# Designing a minibinder for L-xylulose reductase

L-xylulose reductase is an enzyme of sugar metabolism that converts L-xylulose to xylitol.

Target sequence: MEISFKGKRILVTGAGQGIGRGIAVELWRAGANIVALSRTRSHLETLQSEYPSIDIVDVDIADWQKTREVVESLGHFDALVNNAAIAICEPFLECSASSFDKTFDVNVKAVLNISQIVARKMVENKTAGAIVNISSQASKAALKDHAIYSASKGALDALTRVMAMELGPHGIRVNCVNPTVILTEMAKAGGWNDPERGKDMKSKIPLGRFGEVSEVVNAVVFLLSEKSSMITGVELPIDGGFLAT

Starting binder sequence (67 residues): MTEKEKLAEKQAKFVDENIDEFGGDLTPEEKKAYAEALKRVILGDEDSLTPEQKKFYDRVSQQMMHF

Modelled complex:
Amino acid sequence: MEISFKGKRILVTGAGQGIGRGIAVELWRAGANIVALSRTRSHLETLQSEYPSIDIVDVDIADWQKTREVVESLGHFDALVNNAAIAICEPFLECSASSFDKTFDVNVKAVLNISQIVARKMVENKTAGAIVNISSQASKAALKDHAIYSASKGALDALTRVMAMELGPHGIRVNCVNPTVILTEMAKAGGWNDPERGKDMKSKIPLGRFGEVSEVVNAVVFLLSEKSSMITGVELPIDGGFLAT
Amino acid sequence: MTEKEKLAEKQAKFVDENIDEFGGDLTPEEKKAYAEALKRVILGDEDSLTPEQKKFYDRVSQQMMHF
Repeated sequence: MEISFKGKRILVTGAGQGIGRGIAVELWRAGANIVALSRTRSHLETLQSEYPSIDIVDVDIADWQKTREVVESLGHFDALVNNAAIAICEPFLECSASSFDKTFDVNVKAVLNISQIVARKMVENKTAGAIVNISSQASKAALKDHAIYSASKGALDALTRVMAMELGPHGIRVNCVNPTVILTEMAKAGGWNDPERGKDMKSKIPLGRFGEVSEVVNAVVFLLSEKSSMITGVELPIDGGFLAT
Repeated sequence: MTEKEKLAEKQAKFVDENIDEFGGDLTPEEKKAYAEALKRVILGDEDSLTPEQKKFYDRVSQQMMHF
């Protein structure tokens, strides 16, 4: 199945590293004009040095007003990937108001903020667009020390459904993906590629392993493409069957 | 330098340079503490960590599995 984004302009948040970087590169390979957004300019600069035609923008999306100004200035997009996120792990009885605010500012509020700007321009320009939100299996399954993170991803799943409902009449599709542990460079640096580390979590995954960046990227590319033209409002697990057990 | 020592230094440097983008709120002291703990774990010296160091290491490592 051939998928092309030739002539499409796509915004990817959290695009400096990991899943977001993989998504940006693969969409670029498929012919898209990419704007890669993250708060860490040096990561974006390494991306642009490898792929000079990828546009880069640095902003801390936790800053509501600054994010609006920046995203408004970027113009029109045919698609959006909301990948930027943070995770702060705390035992439930030790969760702080500060951790809650920081997490929700990035994982929920910034998604609403950016999506509103991008989708409004899609509507004004009569663009049949697509949005993918990067959620997590943690939105649906309990993980120790993940109370705030899980709540934020549950909120993102709910936001996705409402966006799909309200934007559907404008031909705009909105979906999320719910990955398990994905072996990014950051996950590997945390030791998650060691066969003994994470063994208990892997035992709960029917396919018996963590995912690769390409396995998330492939699903996102499909959900952004016209090959998924009747798919909106879904929460697609990329979890090796974890949530089915 | 052994291959494990090279890996330990490389991964500690990577974490120090990148962890703020994904985990937020680690102080410079906490980043150094995580990098030191990570080096010990890679080198097979995990038992040299205090219970507090091990708990901190495990928590930050959990944050990193999401990015």

The site on the target includes a helix carrying M186 and A189, loops around A87 and H146, and a polar patch at Q17, R39, T40 and H43. The binder meets it mainly with its first and third helices.

All structures and binding effects here are inferred by computation, not observed in experiments. Each candidate is made from, and compared with, the best design so far, called the template.

## S61E and H66Y

What do S61E and H66Y do in the binder's third helix?

Prediction: They are expected to destabilize the complex. Y66 keeps the histidine's partners. E61 gains a salt bridge to target R197 but loses serine's hydrogen bond to the target's G190 backbone, and binder D58 loses its own bridge to R197. The new charge may simply compete with the old.

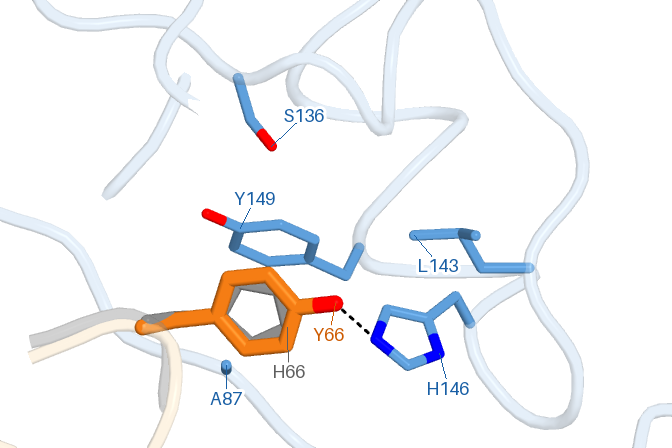
H66Y near target A87, H146 and Y149, with the old side chain gray, the new one orange and target residues blue. Here and below, any dashes link polar atoms that lie close in one sampled model; a bond that most other predictions lack is treated as absent in the text.

## N18F

How does N18F fare in the first helix?

Prediction: It is predicted to be tolerated, without gain, so the template stays. Phenylalanine exchanges hydrogen bonds to target Q17 and H43 for packing against Q17, H43 and M186, apparently an even trade.

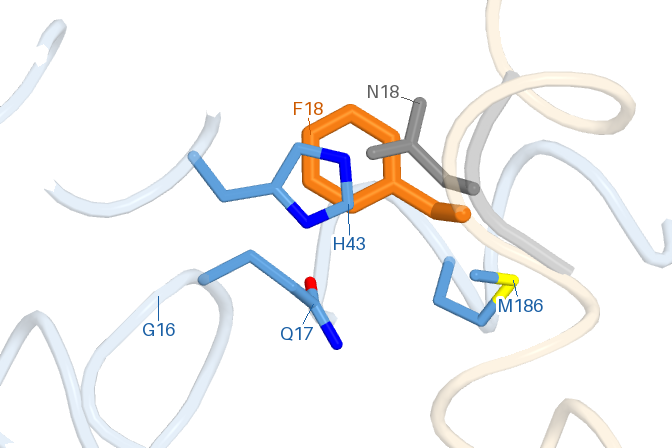
N18F beside target Q17, H43 and M186.

## N18H and E21D

What about N18H together with E21D?

Prediction: Modelled stability is essentially unchanged, and the pair is not kept. H18 rests against target Q17 and H43 without asparagine's hydrogen bonds. D21 preserves the bonds to target T40 and H43 and adds one to Q17.

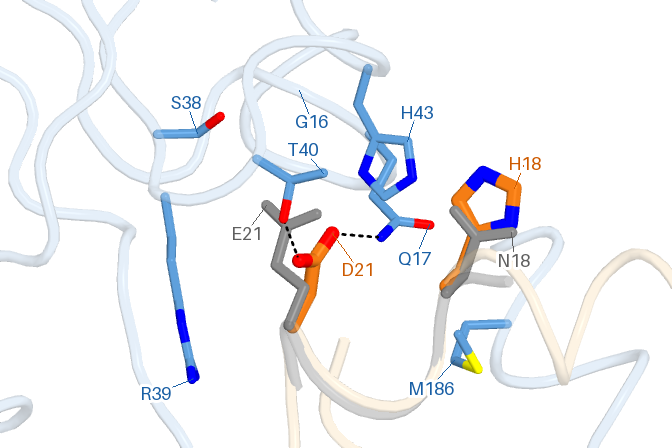
N18H and E21D among target Q17, T40 and H43.

## Y57E and S61M

Do Y57E and S61M suit the third helix?

Prediction: The pair is predicted to be damaging. E57 replaces tyrosine's packing on target R197 with a salt bridge, while binder D58 again loses its own. M61 lies against target G190 but no longer hydrogen-bonds to it. Both candidates that replace S61 share these losses, though neither isolates the cause.

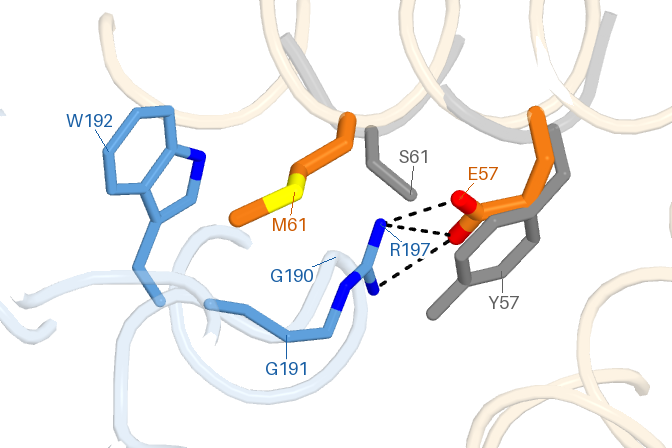
Y57E and S61M near target G190, W192 and R197.

## Q11Y

What happens when Q11Y adds a ring to the first helix?

Prediction: Q11Y is predicted to stabilize the complex and enters the template. Glutamine touches only target A189, whereas tyrosine also reaches K188, and binder F67 gains contact with target M186. The broad ring probably covers this target helix better.

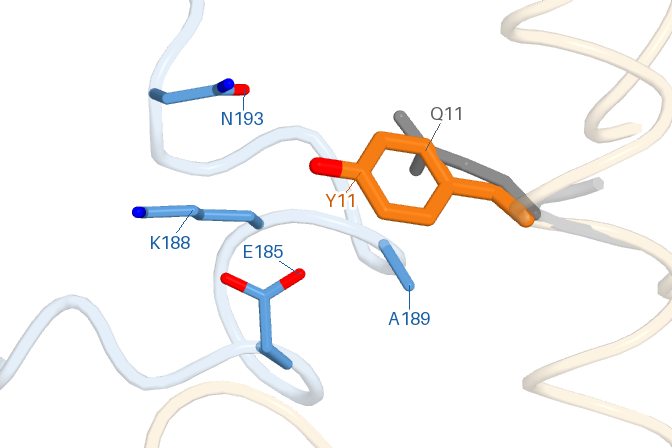
Q11Y beside target K188 and A189.

## F22M and A35L

How does the new template respond to F22M and A35L?

Prediction: The combination is computed to be advantageous, and both mutations carry forward. M22 gives up the ring's packing on target Q17 and M186 but retains the backbone hydrogen bond with target A87. Binder position 35, in the second helix, has no lasting target contact before or after. Binder Q62 newly touches target C89, but the contacts do not clearly explain the gain.

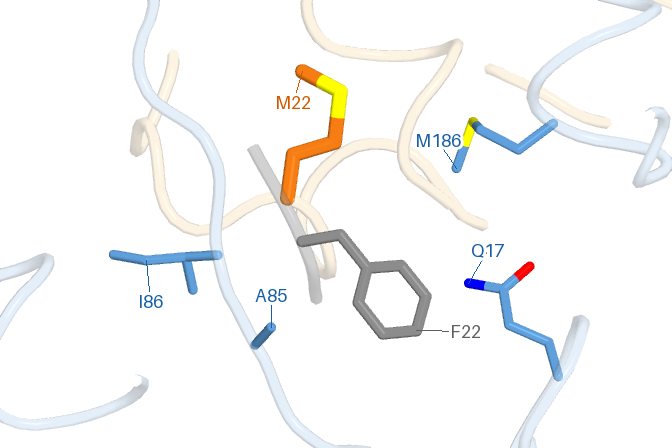
F22M near target Q17, I86 and M186.

## E21W and M64W

What is the effect of two tryptophans, E21W and M64W?

Prediction: They are expected to destabilize the complex severely. W21 loses glutamate's hydrogen bonds to target T40 and H43 and finds no steady partner. W64 keeps target M186 and G190 but loses A189, and binder M22's backbone bond to target A87 disappears. Lost polar anchoring, excess bulk or both may be responsible.

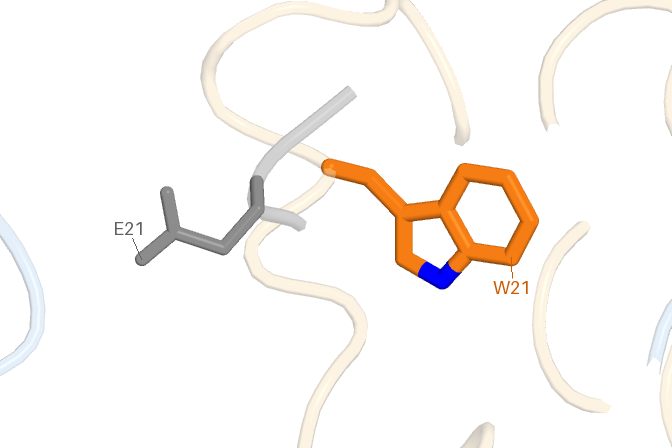
E21W, with the old binder laid onto the new pose and no target residue close enough to draw.

## Y11L and E17Q

Where do Y11L and E17Q leave the design?

Prediction: This candidate is predicted to destabilize the complex. Q17 in the binder keeps the backbone hydrogen bond to target H43, but L11 touches only target A189, losing K188. That reverses the contact gained with tyrosine, making Y11L the likelier cause.

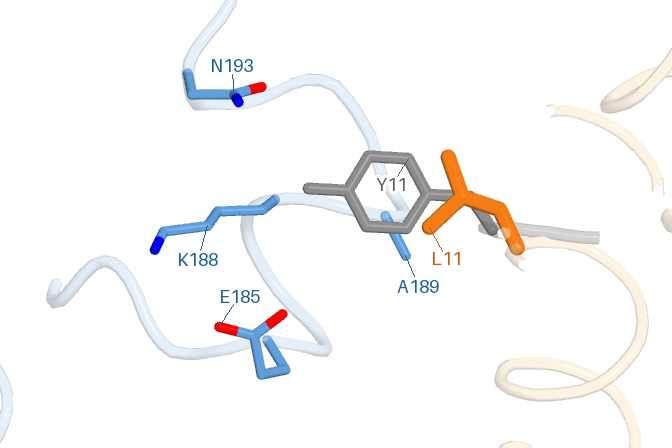
Y11L beside target K188 and A189.

## Q62M and H66T

What do Q62M and H66T do near the binder's C-terminus?

Prediction: Together they are predicted to stabilize the complex, and both join the template. M62 still lies against target C89 and H146, without glutamine's hydrogen bond to H146. The smaller T66 retains histidine's contacts with target A87, H146 and Y149, hydrogen bond included. Elsewhere, binder Y57 gains a bond to target R197, and binder F67 leaves target A85, I86 and A87. Methionine may be easier to bury than glutamine, but neither mutation can be credited alone.

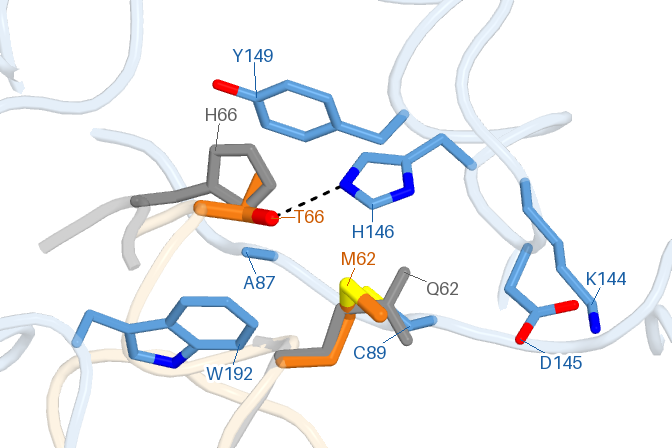
Q62M and H66T among target A87, C89, H146 and Y149.

## G23E

What follows when G23E gives a loop glycine a side chain?

Prediction: G23E is predicted to be highly damaging. Glycine only grazes target R39 and I86, and glutamate merely brushes target I88. However, the neighboring binder residue M22 loses its backbone bond with target A87. Glycine allows unusual backbone angles, which this turn may need.

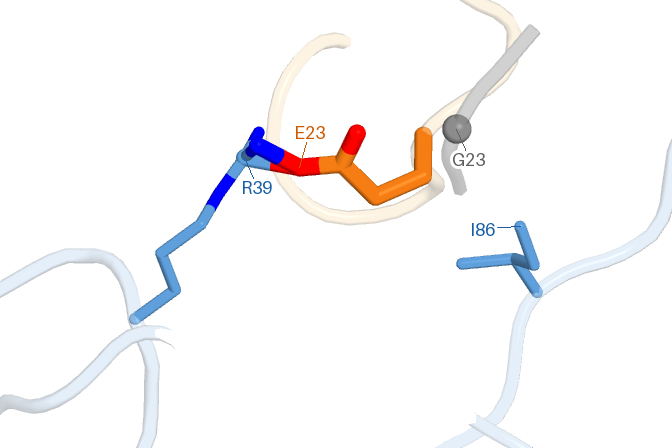
G23E near target R39 and I86.

## F14V and D25L

How do F14V and D25L affect the interface?

Prediction: Strong destabilization is expected. V14 touches the same target residues as phenylalanine, E185, M186 and A189, but offers less surface. L25 replaces a salt bridge to target K102 with packing on I88 and K102. Either the smaller side chain or the missing charge could be costly.

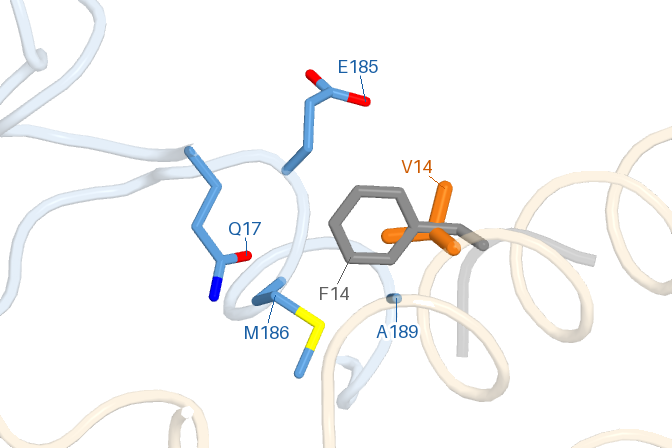
F14V beside target E185, M186 and A189.

## G23I and Q63M

What comes of pairing G23I with Q63M?

Prediction: The pair is computed to be damaging. Like glycine, I23 hardly meets the target. M63 stays against target I88 and C89 but loses A87 and the hydrogen bond to the C89 backbone. Binder D25's salt bridge to target K102 also breaks, perhaps because the binder loop shifts.

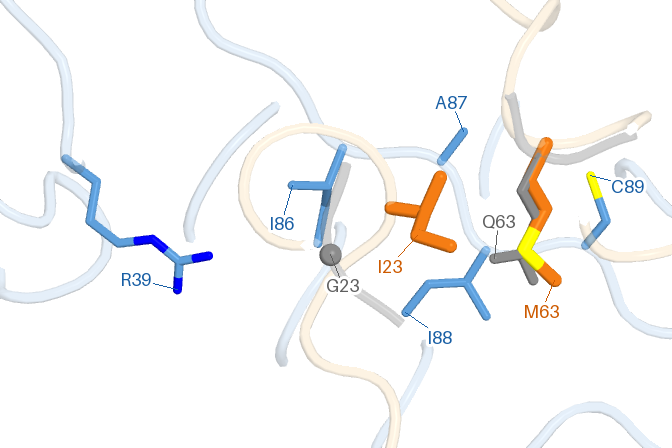
G23I and Q63M near target I86, A87, I88 and C89.

## Q63L

What does Q63L do by itself?

Prediction: It is predicted to destabilize the complex. Leucine touches target A87 and C89, but its side chain, like methionine's, cannot reproduce glutamine's bond to the C89 backbone. Binder Y57 and S61 also lose bonds to target R197 and G190, respectively. The backbone at target C89 seems to need a polar partner.

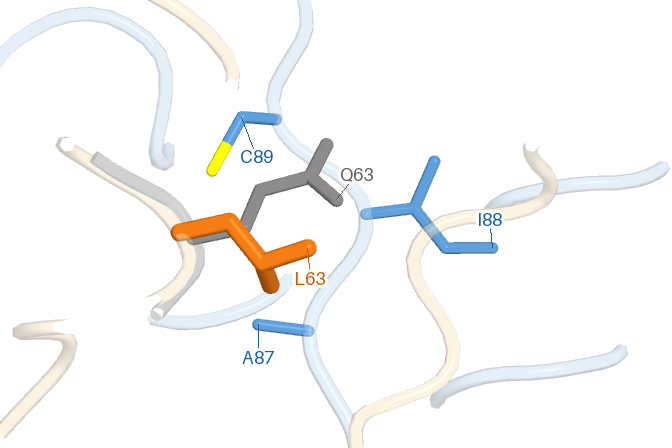
Q63L beside target A87, I88 and C89.

## F14M

How does a flexible chain compare with a ring in F14M?

Prediction: The mutation is expected to be severely damaging. M14 keeps target E185 and M186 but loses A189, and binder F67 comes away from target M186. Together with the valine candidate, this suggests that position 14 needs a broad, rigid ring and that hydrophobicity alone is insufficient.

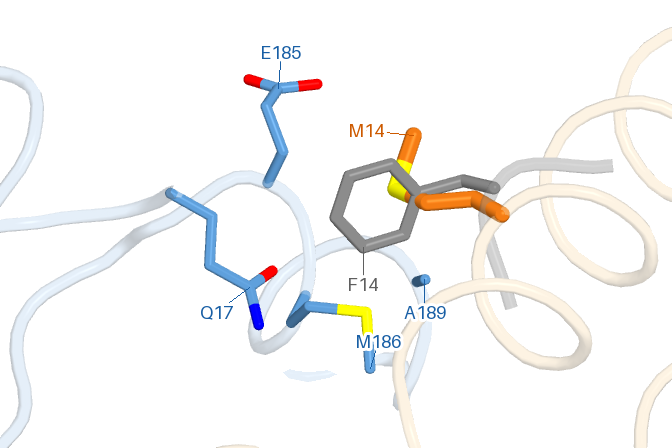
F14M beside target E185, M186 and A189.

## N18H

What does N18H do in the current template, without E21D?

Prediction: N18H is predicted to be advantageous and is kept. Histidine gives up asparagine's hydrogen bond to target H43 but packs against both Q17 and H43. Binder E21 gains a bond to the target's T40 backbone, while binder F14 loses contact with target A189. The earlier neutral result may reflect E21D or the different template.

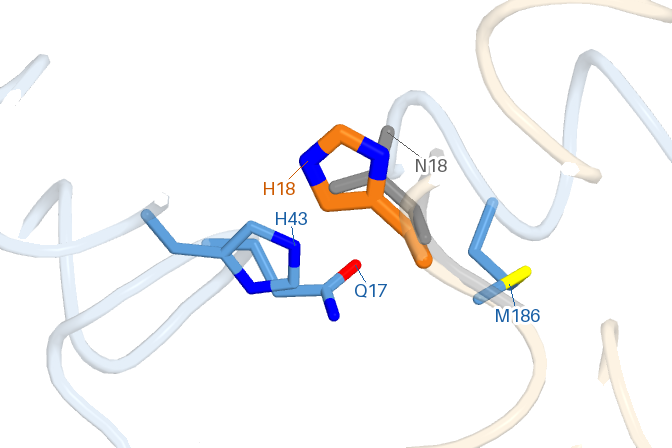
N18H among target Q17, H43 and M186.

## The final design: Q11Y, N18H, F22M, A35L, Q62M and H66T

This last candidate is the best overall. Its interface is modelled with confidence, and its complex is predicted to be far more stable than the starting one.

Final sequence: MTEKEKLAEKYAKFVDEHIDEMGGDLTPEEKKAYLEALKRVILGDEDSLTPEQKKFYDRVSMQMMTF

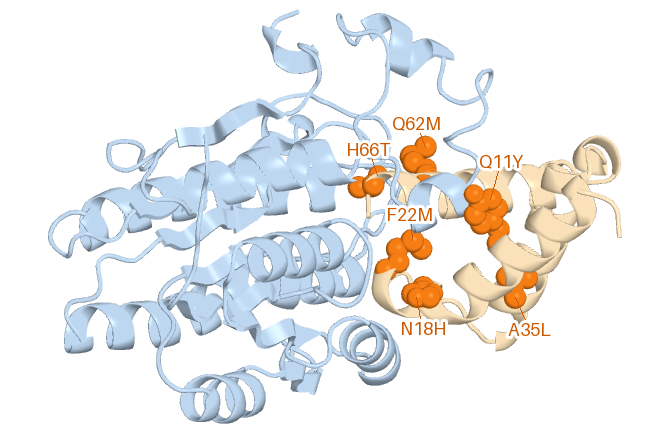
The whole final complex, with the target pale blue, the binder pale orange and side chains that differ from the start as orange spheres.

## What this target wants from a binder

The predictions favor aromatic rings along the binder's first helix: Y11 against target K188 and A189, F14 against target E185 and M186, and histidine at 18 against target Q17 and H43. They also favor M22 with L35, and M62 with T66, though only as tested pairs. Binder M64 and M65 supply further nonpolar packing around target M186 and W192.

Polar side chains appear to hold this packing in place. The clearest case is binder Q63, bonded to the target's C89 backbone. Paired mutations also suggest keeping binder E21 for target T40, small polar S61 for target G190, and acidic D25 and D58 for target K102 and R197.

The predictions argue against replacing the binder's G23, trading the rings at 11 and 14 for aliphatic chains, introducing tryptophans at 21 and 64 together, or making the polar anchors hydrophobic.